# Design review: a minibinder for a Rhodococcus Hsp90 activator homologue

Target sequence: MTSDFTTTFTVPARPIQAFEAAASPKSWWNEMIVGSSAKVGDTFVFDVPKLHHSKFDVIEAHPGHTLTWMVVPSGGTSDQEEWIGTFVAFEFAPDPAGTRITFTHRGLRPELECHTVCTTAWGYHLRAGLESLLSGETPAPITPDTYRAVADTIGAQRNREG

Starting binder sequence: QNFIDRTISKMSPKFRKFVERKMGDFIEEMQEIAERNPDSKKVQYLLEQGFILFLFKALKEFKAQ

The two are predicted to dock like this:
């Protein structure tokens, strides 16, 4: 039995459209992503200040078929260390209702400390972001406004004074 | 909330207890945000994203102790 996080869902879009949306994570995952994410050799950085920093190399990109990102070290103390050396993979297959997307985070295993938090975050962003975008709904990526709206909770636990 | 409750139920006992100790401040902040925003869909997604960000902060602190 595999213990890598995986989930499958169908979207009402053609495989090439699903691929292009997945390859644009600023649109569904995090607006603060910097870099390029669609072609082999591209690199991008996911950053939520102080909380999560991950750098990705695009190692496989077959438009309409597969997209794979390898998580690589960036040298910072904010790196999601348990993710380094893991792979984020999308598979796109034609389906009567559009495209079946299979998402797998290879190496995101139950014994990792982040497992519950990271799989919860993936489940949210894949549904509220990617699936919503491809279904003609408004996606909900992390935004600078979202980060600012919750910044007191993120930071204030150390500095709250009565 | 069903999303928050489902997520907490999946945590290890040690991490769950750590998160529960910190939940009061998170809940107060989310209630203030809800009071300022009349759009219930916007409040829902702010709560969900805010909770995910709160969990990453809690995990980072839990690992550092």
């Amino acid at each position: 039995m595999t213990s890598d996080f995986t989930t499958t869902f169908t979207v009402p879009a053609r495989p090439i459209q699903a691929f292009e949306a997945a390859a644009s994570p600023k649109s569904w995952w995090n607006e603060m992503i910097v870099g390029s994410s669609a072609k082999v050799g591209d690199t991008f950085v996911f950053d939520v200040p102080k909380l999560h920093h991950s750098k990705f190399d695009v190692i496989e990109a077959h438009p309409g078929h597969t997209l794979t990102w390898m998580v690589v070290p960036s040298g910072g103390t904010s790196d999601q260390e348990e993710w380094i050396g893991t792979f984020v993979a999308f598979e796109f297959a034609p389906d009567p209702a559009g495209t079946r997307i299979t998402f797998t985070h290879r190496g995101l295993r139950p014994e990792l400390e982040c497992h519950t938090v990271c799989t919860t975050a993936w489940g949210y962003h894949l549904r509220a972001g990617l699936e919503s975008l491809l279904s003609g709904e408004t996606p909900a990526p992390i935004t600078p406004d979202t980060y600012r709206a919750v910044a007191d909770t993120i930071g204030a636990q150390r500095n709250r004074e009565g | 909330q069903n999303f928050i409750d489902r997520t907490i139920s999946k945590m290890s006992p040690k991490f769950r207890k750590f998160v529960e100790r910190k939940m009061g401040d998170f809940i107060e902040e989310m209630q203030e945000i809800a009071e300022r925003n009349p759009d219930s869909k916007k409040v829902q997604y702010l709560l969900e994203q805010g909770f995910i960000l709160f969990l990453f902060k809690a995990l980072k602190e839990f690992k550092a102790q």

The target is an Activator of Hsp90 ATPase homologue 1/2-like C-terminal domain-containing protein from an unclassified Rhodococcus. The 65-residue, three-helix binder meets it mainly through helix 3, which lies across target residues L51, V117, A121, Y124 and T146. Helix 1 touches target T120, while helix 2 reaches V117, V150 and T153.

All structures and outcomes here are computed, and none is measured. Each mutant is compared with the incumbent, the best design so far.

## 1. K to H at position 22

Carrying K to H at position 22, the design is predicted to be a stronger binder than the starting one. Neither side chain holds a steady target contact from this spot in helix 2, but the pose shifts. Binder E29 leaves target T153 for a salt bridge with R158, and binder I33 settles against target I154 and Q157. The benefit therefore seems indirect. This mutant becomes the incumbent.

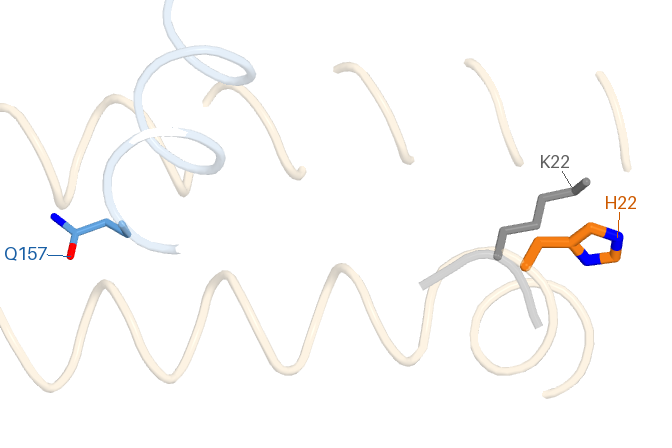
K to H at position 22 with target Q157, showing the old side chain in gray, the new in orange and target residues in blue. The close-ups each come from a single predicted structure, whose polar contacts are dashed; the text goes by what most predictions agree on, which may be fewer bonds.

## 2. F to P at position 3, T to Q at position 7

The mutant with F to P at position 3 and T to Q at position 7 shows greatly reduced predicted binding. In helix 1, F3 rests against target T120 and Y124, whereas proline engages neither. Q7 keeps its contact with target T120 and adds a hydrogen bond. Lost aromatic packing and proline's tendency to disturb helices are plausible causes, though neither mutation is tested alone.

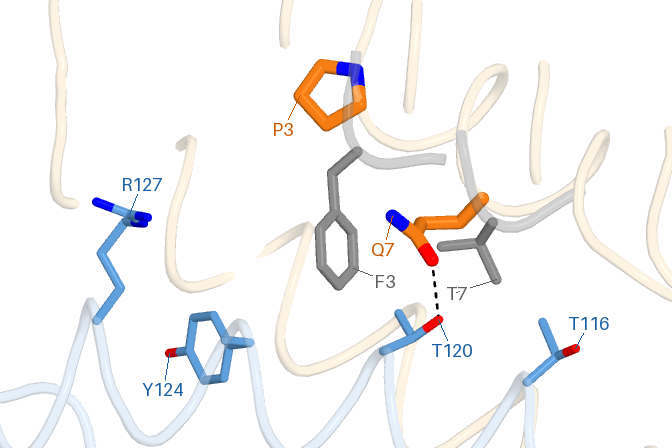
F to P at position 3 and T to Q at position 7, with target T116, T120, Y124 and R127.

## 3. E to I at position 48, Q to E at position 49

As a result of E to I at position 48 and Q to E at position 49, modelled affinity falls sharply. Both helix 3 residues still touch target Y124, but I48 cannot keep the salt bridge to target R127. E49 loses glutamine's hydrogen bonds to target T146 and the backbone of A140 and P141. Either mutation could be responsible.

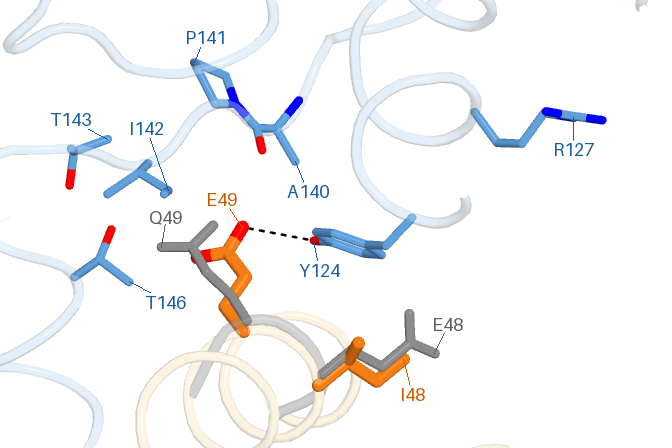
E to I at position 48 and Q to E at position 49, with target Y124, R127, A140, P141 and T146.

## 4. D to E at position 25

If the binder is mutated from D to E at position 25, it is expected to bind about as strongly. Neither acid makes a lasting target contact from this helix 2 position, and the charge is unchanged. The incumbent keeps D25.

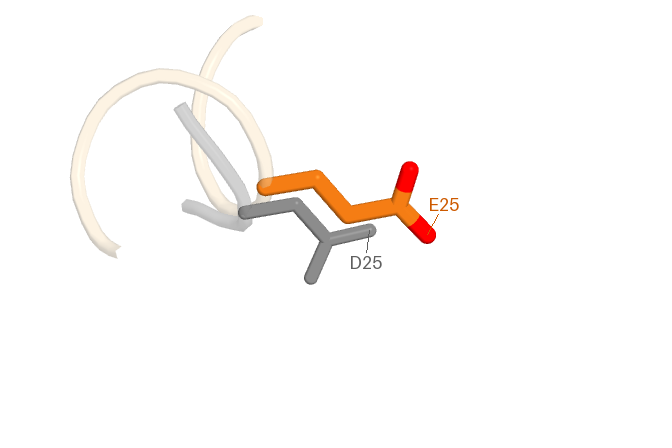
D to E at position 25, with no target residue near enough to draw.

## 5. F to L at position 15

The mutant with F to L at position 15 should, by prediction, bind less tightly than the incumbent. F15 in helix 2 lies against target V117, while leucine only grazes E113. The smaller side chain apparently cannot cover the same hydrophobic surface.

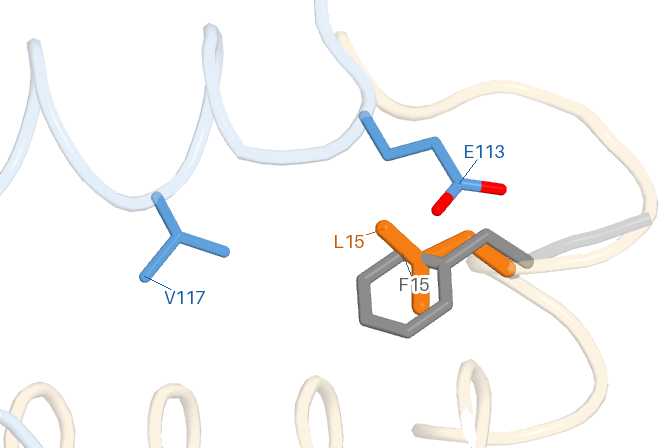
F to L at position 15, with target E113 and V117.

## 6. N to L at position 37, Q to E at position 49

For N to L at position 37 with Q to E at position 49, the computed binding verdict is strongly unfavorable. Loop residue 37 gives up only a faint contact with target Q157, although binder I33 also parts from target I154. E49 keeps hydrogen bonds to target Y124 and T146 but again loses those to the A140 and P141 backbone. Glutamate lacks glutamine's amide donor, which may explain why both mutants containing it fare so poorly.

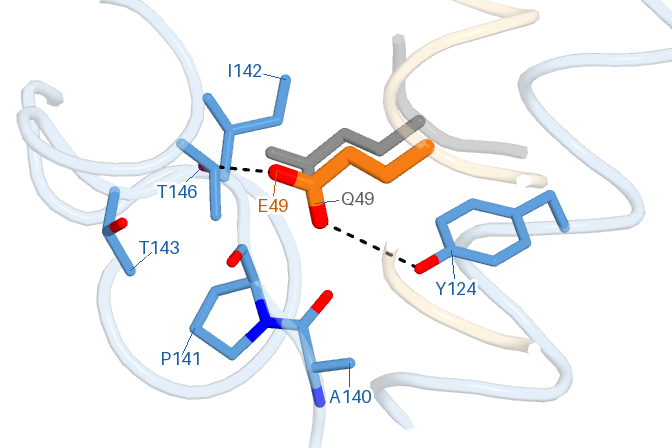
Q to E at position 49, with target Y124, A140, P141, I142 and T146.

## 7. Y to F at position 45

With Y to F at position 45, the design is predicted to bind much like the incumbent. Removing the hydroxyl costs this helix 3 residue its hydrogen bond to target S132. The ring still sits against target Y124, A128 and A140, and a backbone hydrogen bond to Y124 appears. The hydroxyl seems dispensable, but the incumbent retains Y45.

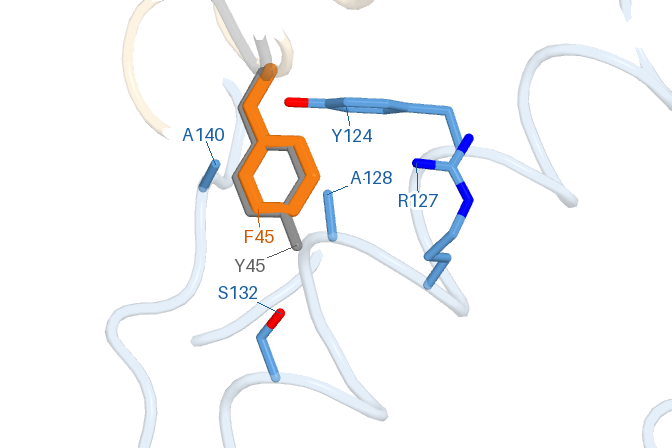
Y to F at position 45, with target Y124, A128, S132 and A140.

## 8. S to K at position 12, K to R at position 60

The mutant with S to K at position 12 and K to R at position 60 shows improved predicted binding. Loop residue S12 has no stable partner, whereas the longer lysine hydrogen-bonds to the target backbone at P110, E111 and L112. In helix 3, R60 preserves packing against target K50 and L51 and adds a hydrogen bond to the K50 backbone.

Backbone carbonyls suit such positively charged donors, so either mutation could supply the gain, which comes despite a lost salt bridge between binder K63 and target E113. Both join H22 in the incumbent.

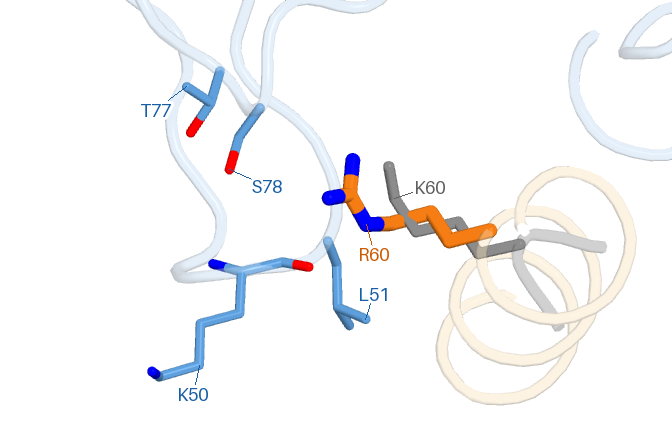
K to R at position 60, with target K50, L51, T77 and S78.

## 9. D to E at position 25, I to E at position 33

Following D to E at position 25 and I to E at position 33, computed affinity drops steeply. E25 gains a hydrogen bond to target Q157, but E33, also in helix 2, loses isoleucine's contact with target I154. Binder K12 also lets go of target E111 and L112. Since E25 alone is neutral in mutant 4, suspicion falls on the charge replacing a hydrophobic side chain.

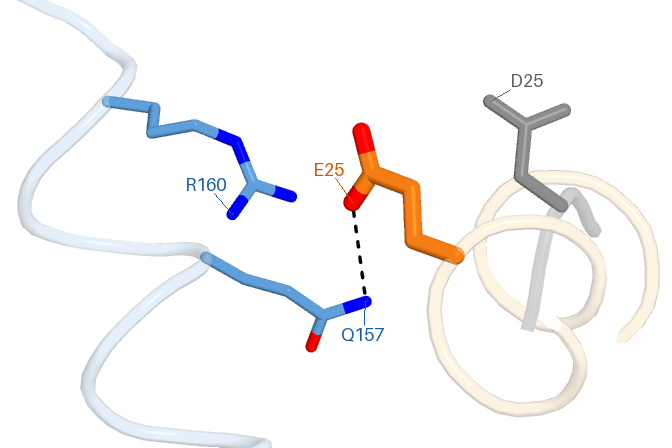
D to E at position 25, with target Q157 and R160.

## 10. D to E at position 25, E to K at position 29

If the binder takes D to E at position 25 and E to K at position 29, it is expected to bind less strongly. E25 stays clear of the target, while residue 29 in helix 2 moves from target I154 to T153. Elsewhere, binder I33 loses its packing with target I154, Y45 its packing with target Y124, and K41 its salt bridge with target E137. The mutation at 29 may alter how the binder sits.

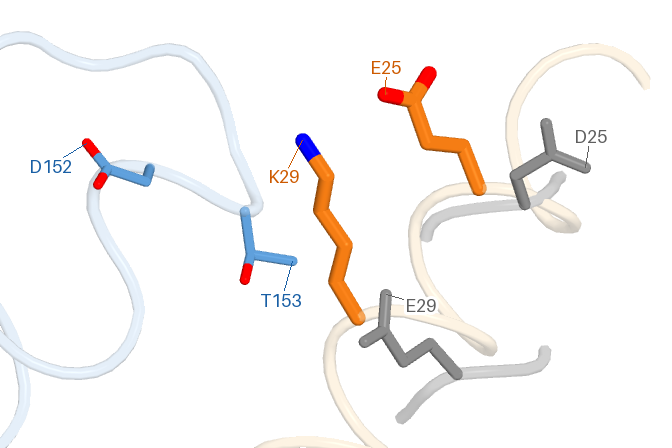
D to E at position 25 and E to K at position 29, with target D152 and T153 and the old binder overlaid on the new pose.

## 11. D to E at position 25

The mutant with only D to E at position 25, now in the K12 and R60 background, is predicted to bind about as well as the incumbent. Again neither acid engages the target. Binder E29 loses its contact with target I154 at no evident cost, suggesting that this contact matters little. D25 stays.

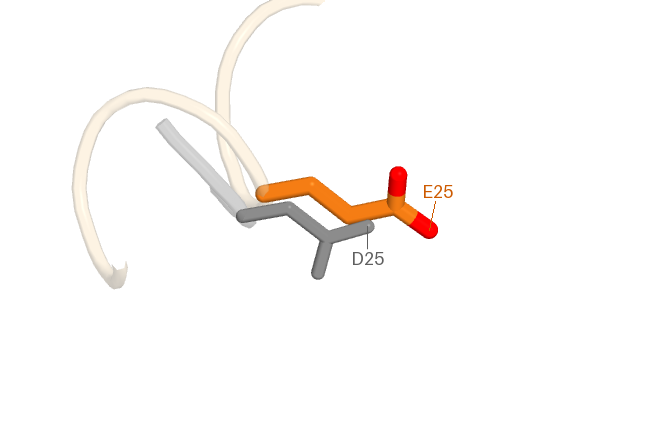
D to E at position 25, with no target residue within drawing range.

## 12. D to E at position 25, M to L at position 30

For D to E at position 25 with M to L at position 30, the modelled binding verdict is neutral. E25 remains unengaged. In helix 2, L30 rests against target I154, which methionine only brushes, while binder R60 loses its packing with target K50. These changes may be minor or may cancel, and neither mutation is kept.

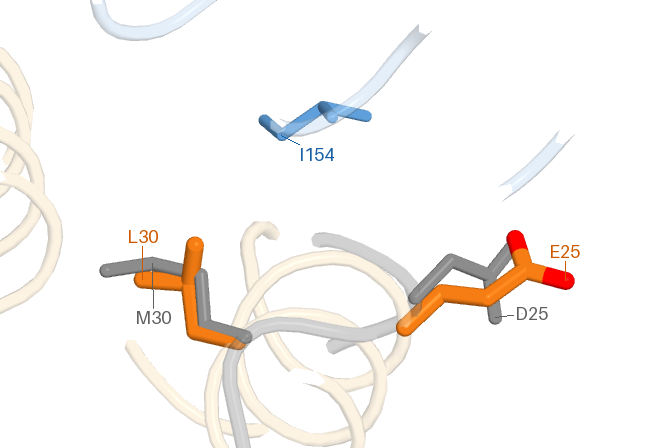
D to E at position 25 and M to L at position 30, with target I154.

## 13. Q to M at position 49, G to Q at position 50

Carrying Q to M at position 49 and G to Q at position 50, the design is predicted to be a weaker binder than the incumbent. Methionine preserves packing with target Y124, I142 and T146 but none of glutamine's hydrogen bonds. Q50 makes fuller contact with target V150 than glycine does, while binder I33 leaves target I154. The missing hydrogen bonds are a likely cause, though added bulk at 50 may contribute.

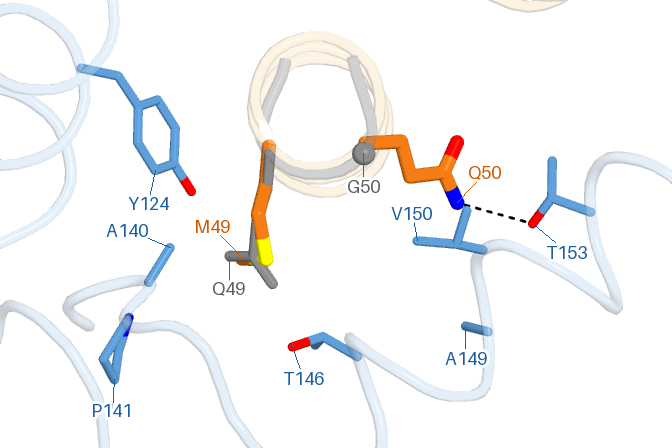
Q to M at position 49 and G to Q at position 50, with target Y124, A140, P141, T146 and V150.

## 14. I to E at position 33

The mutant with I to E at position 33 shows greatly reduced computed binding. As in mutant 9, residue 33 loses target I154, and binder K12 loses its hydrogen bonds to target E111 and L112. This mutation alone thus suffices for a large drop. A carboxylate is a poor partner for isoleucine, and the disturbance appears to spread along the interface.

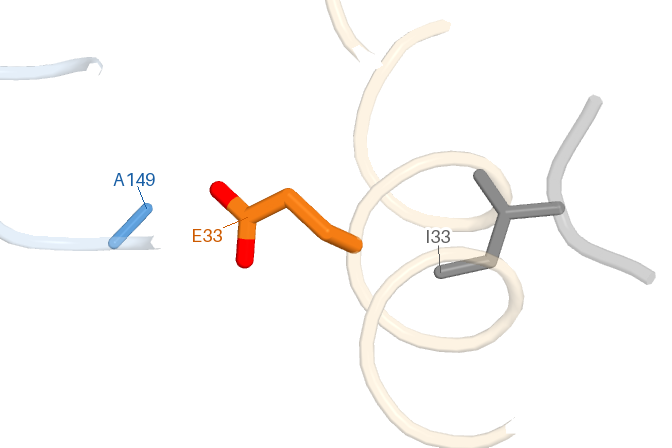
I to E at position 33, with target A149 and the old binder overlaid on the new pose.

## 15. N to V at position 37

The mutant with N to V at position 37 is expected to bind less tightly than the incumbent. Neither residue steadily touches the target, so direct contacts do not explain the result. Binder F26, E29 and I33 all leave target I154, perhaps because branched valine reshapes the loop after helix 2.

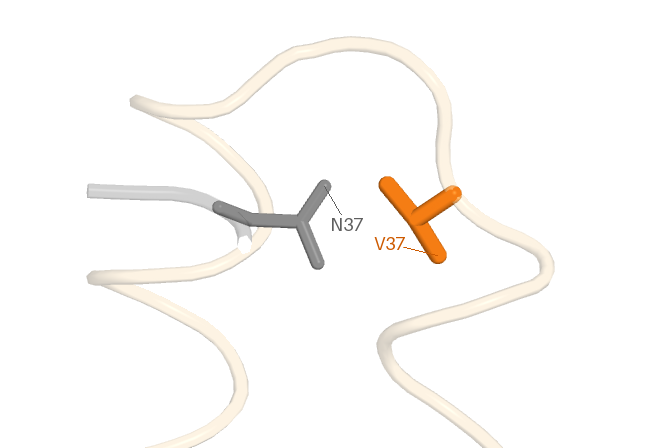
N to V at position 37, with the old binder overlaid on the new pose and no target residue near enough to draw.

## 16. E to G at position 29

If the binder is mutated from E to G at position 29, it is predicted to bind less strongly. Glutamate lies against target I154, whereas glycine only skims T153. Binder I33, K41 and Y45 lose the same contacts as in mutant 10. Since lysine and glycine have such similar effects, E29 probably helps maintain the overall pose.

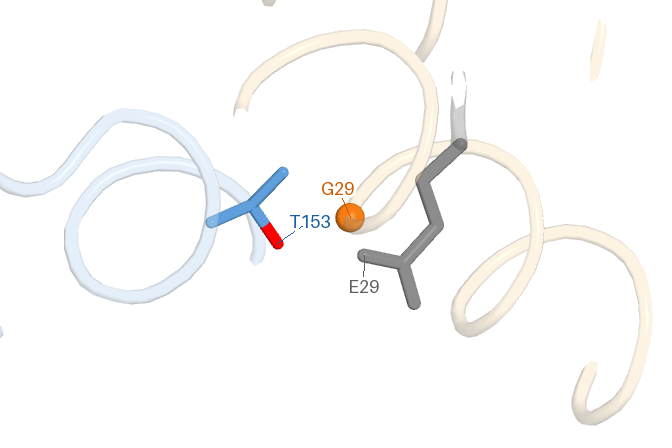
E to G at position 29, with target T153 and the old binder overlaid on the new pose.

## The best design and what the target wants

The best design is mutant 8, which carries S to K at position 12, K to H at position 22 and K to R at position 60. Its predicted binding is far better than that of the starting design, and its interface is modelled with confidence.

Final binder sequence: QNFIDRTISKMKPKFRKFVERHMGDFIEEMQEIAERNPDSKKVQYLLEQGFILFLFKALREFKAQ

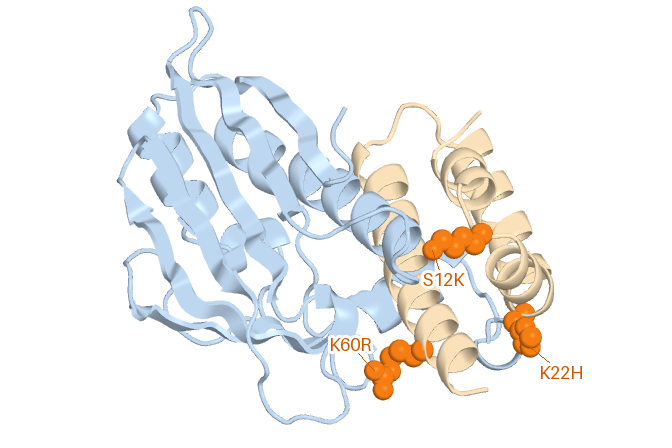
The whole final complex, with the target in pale blue, the binder in pale orange and side chains that differ from the start as orange spheres.

The predictions favor an interface built on helix 3. Binder I52, L55, F56 and L59, none of them mutated here, supply hydrophobic packing along the target helix from C114 to Y124. Position 45 accepts either tyrosine or phenylalanine. Glutamine appears preferred at 49, where it hydrogen-bonds to target Y124, T146 and the backbone of A140 and P141, although it is never replaced alone.

Around that helix, the predictions favor an aromatic ring at 15 against target V117 and a hydrophobic side chain at 33 against target I154. They also favor H22, apparently through the pose, and K12 with R60 as long, basic donors to the backbone of target loops. Conservative changes at 25 and 30 make little difference.

They argue against an acid at 33, leucine at 15, valine at 37, and glycine or probably lysine at 29. On the less certain evidence of paired mutations, they also discourage proline at 3, replacing Q49, and giving up the salt bridge from binder E48 to target R127.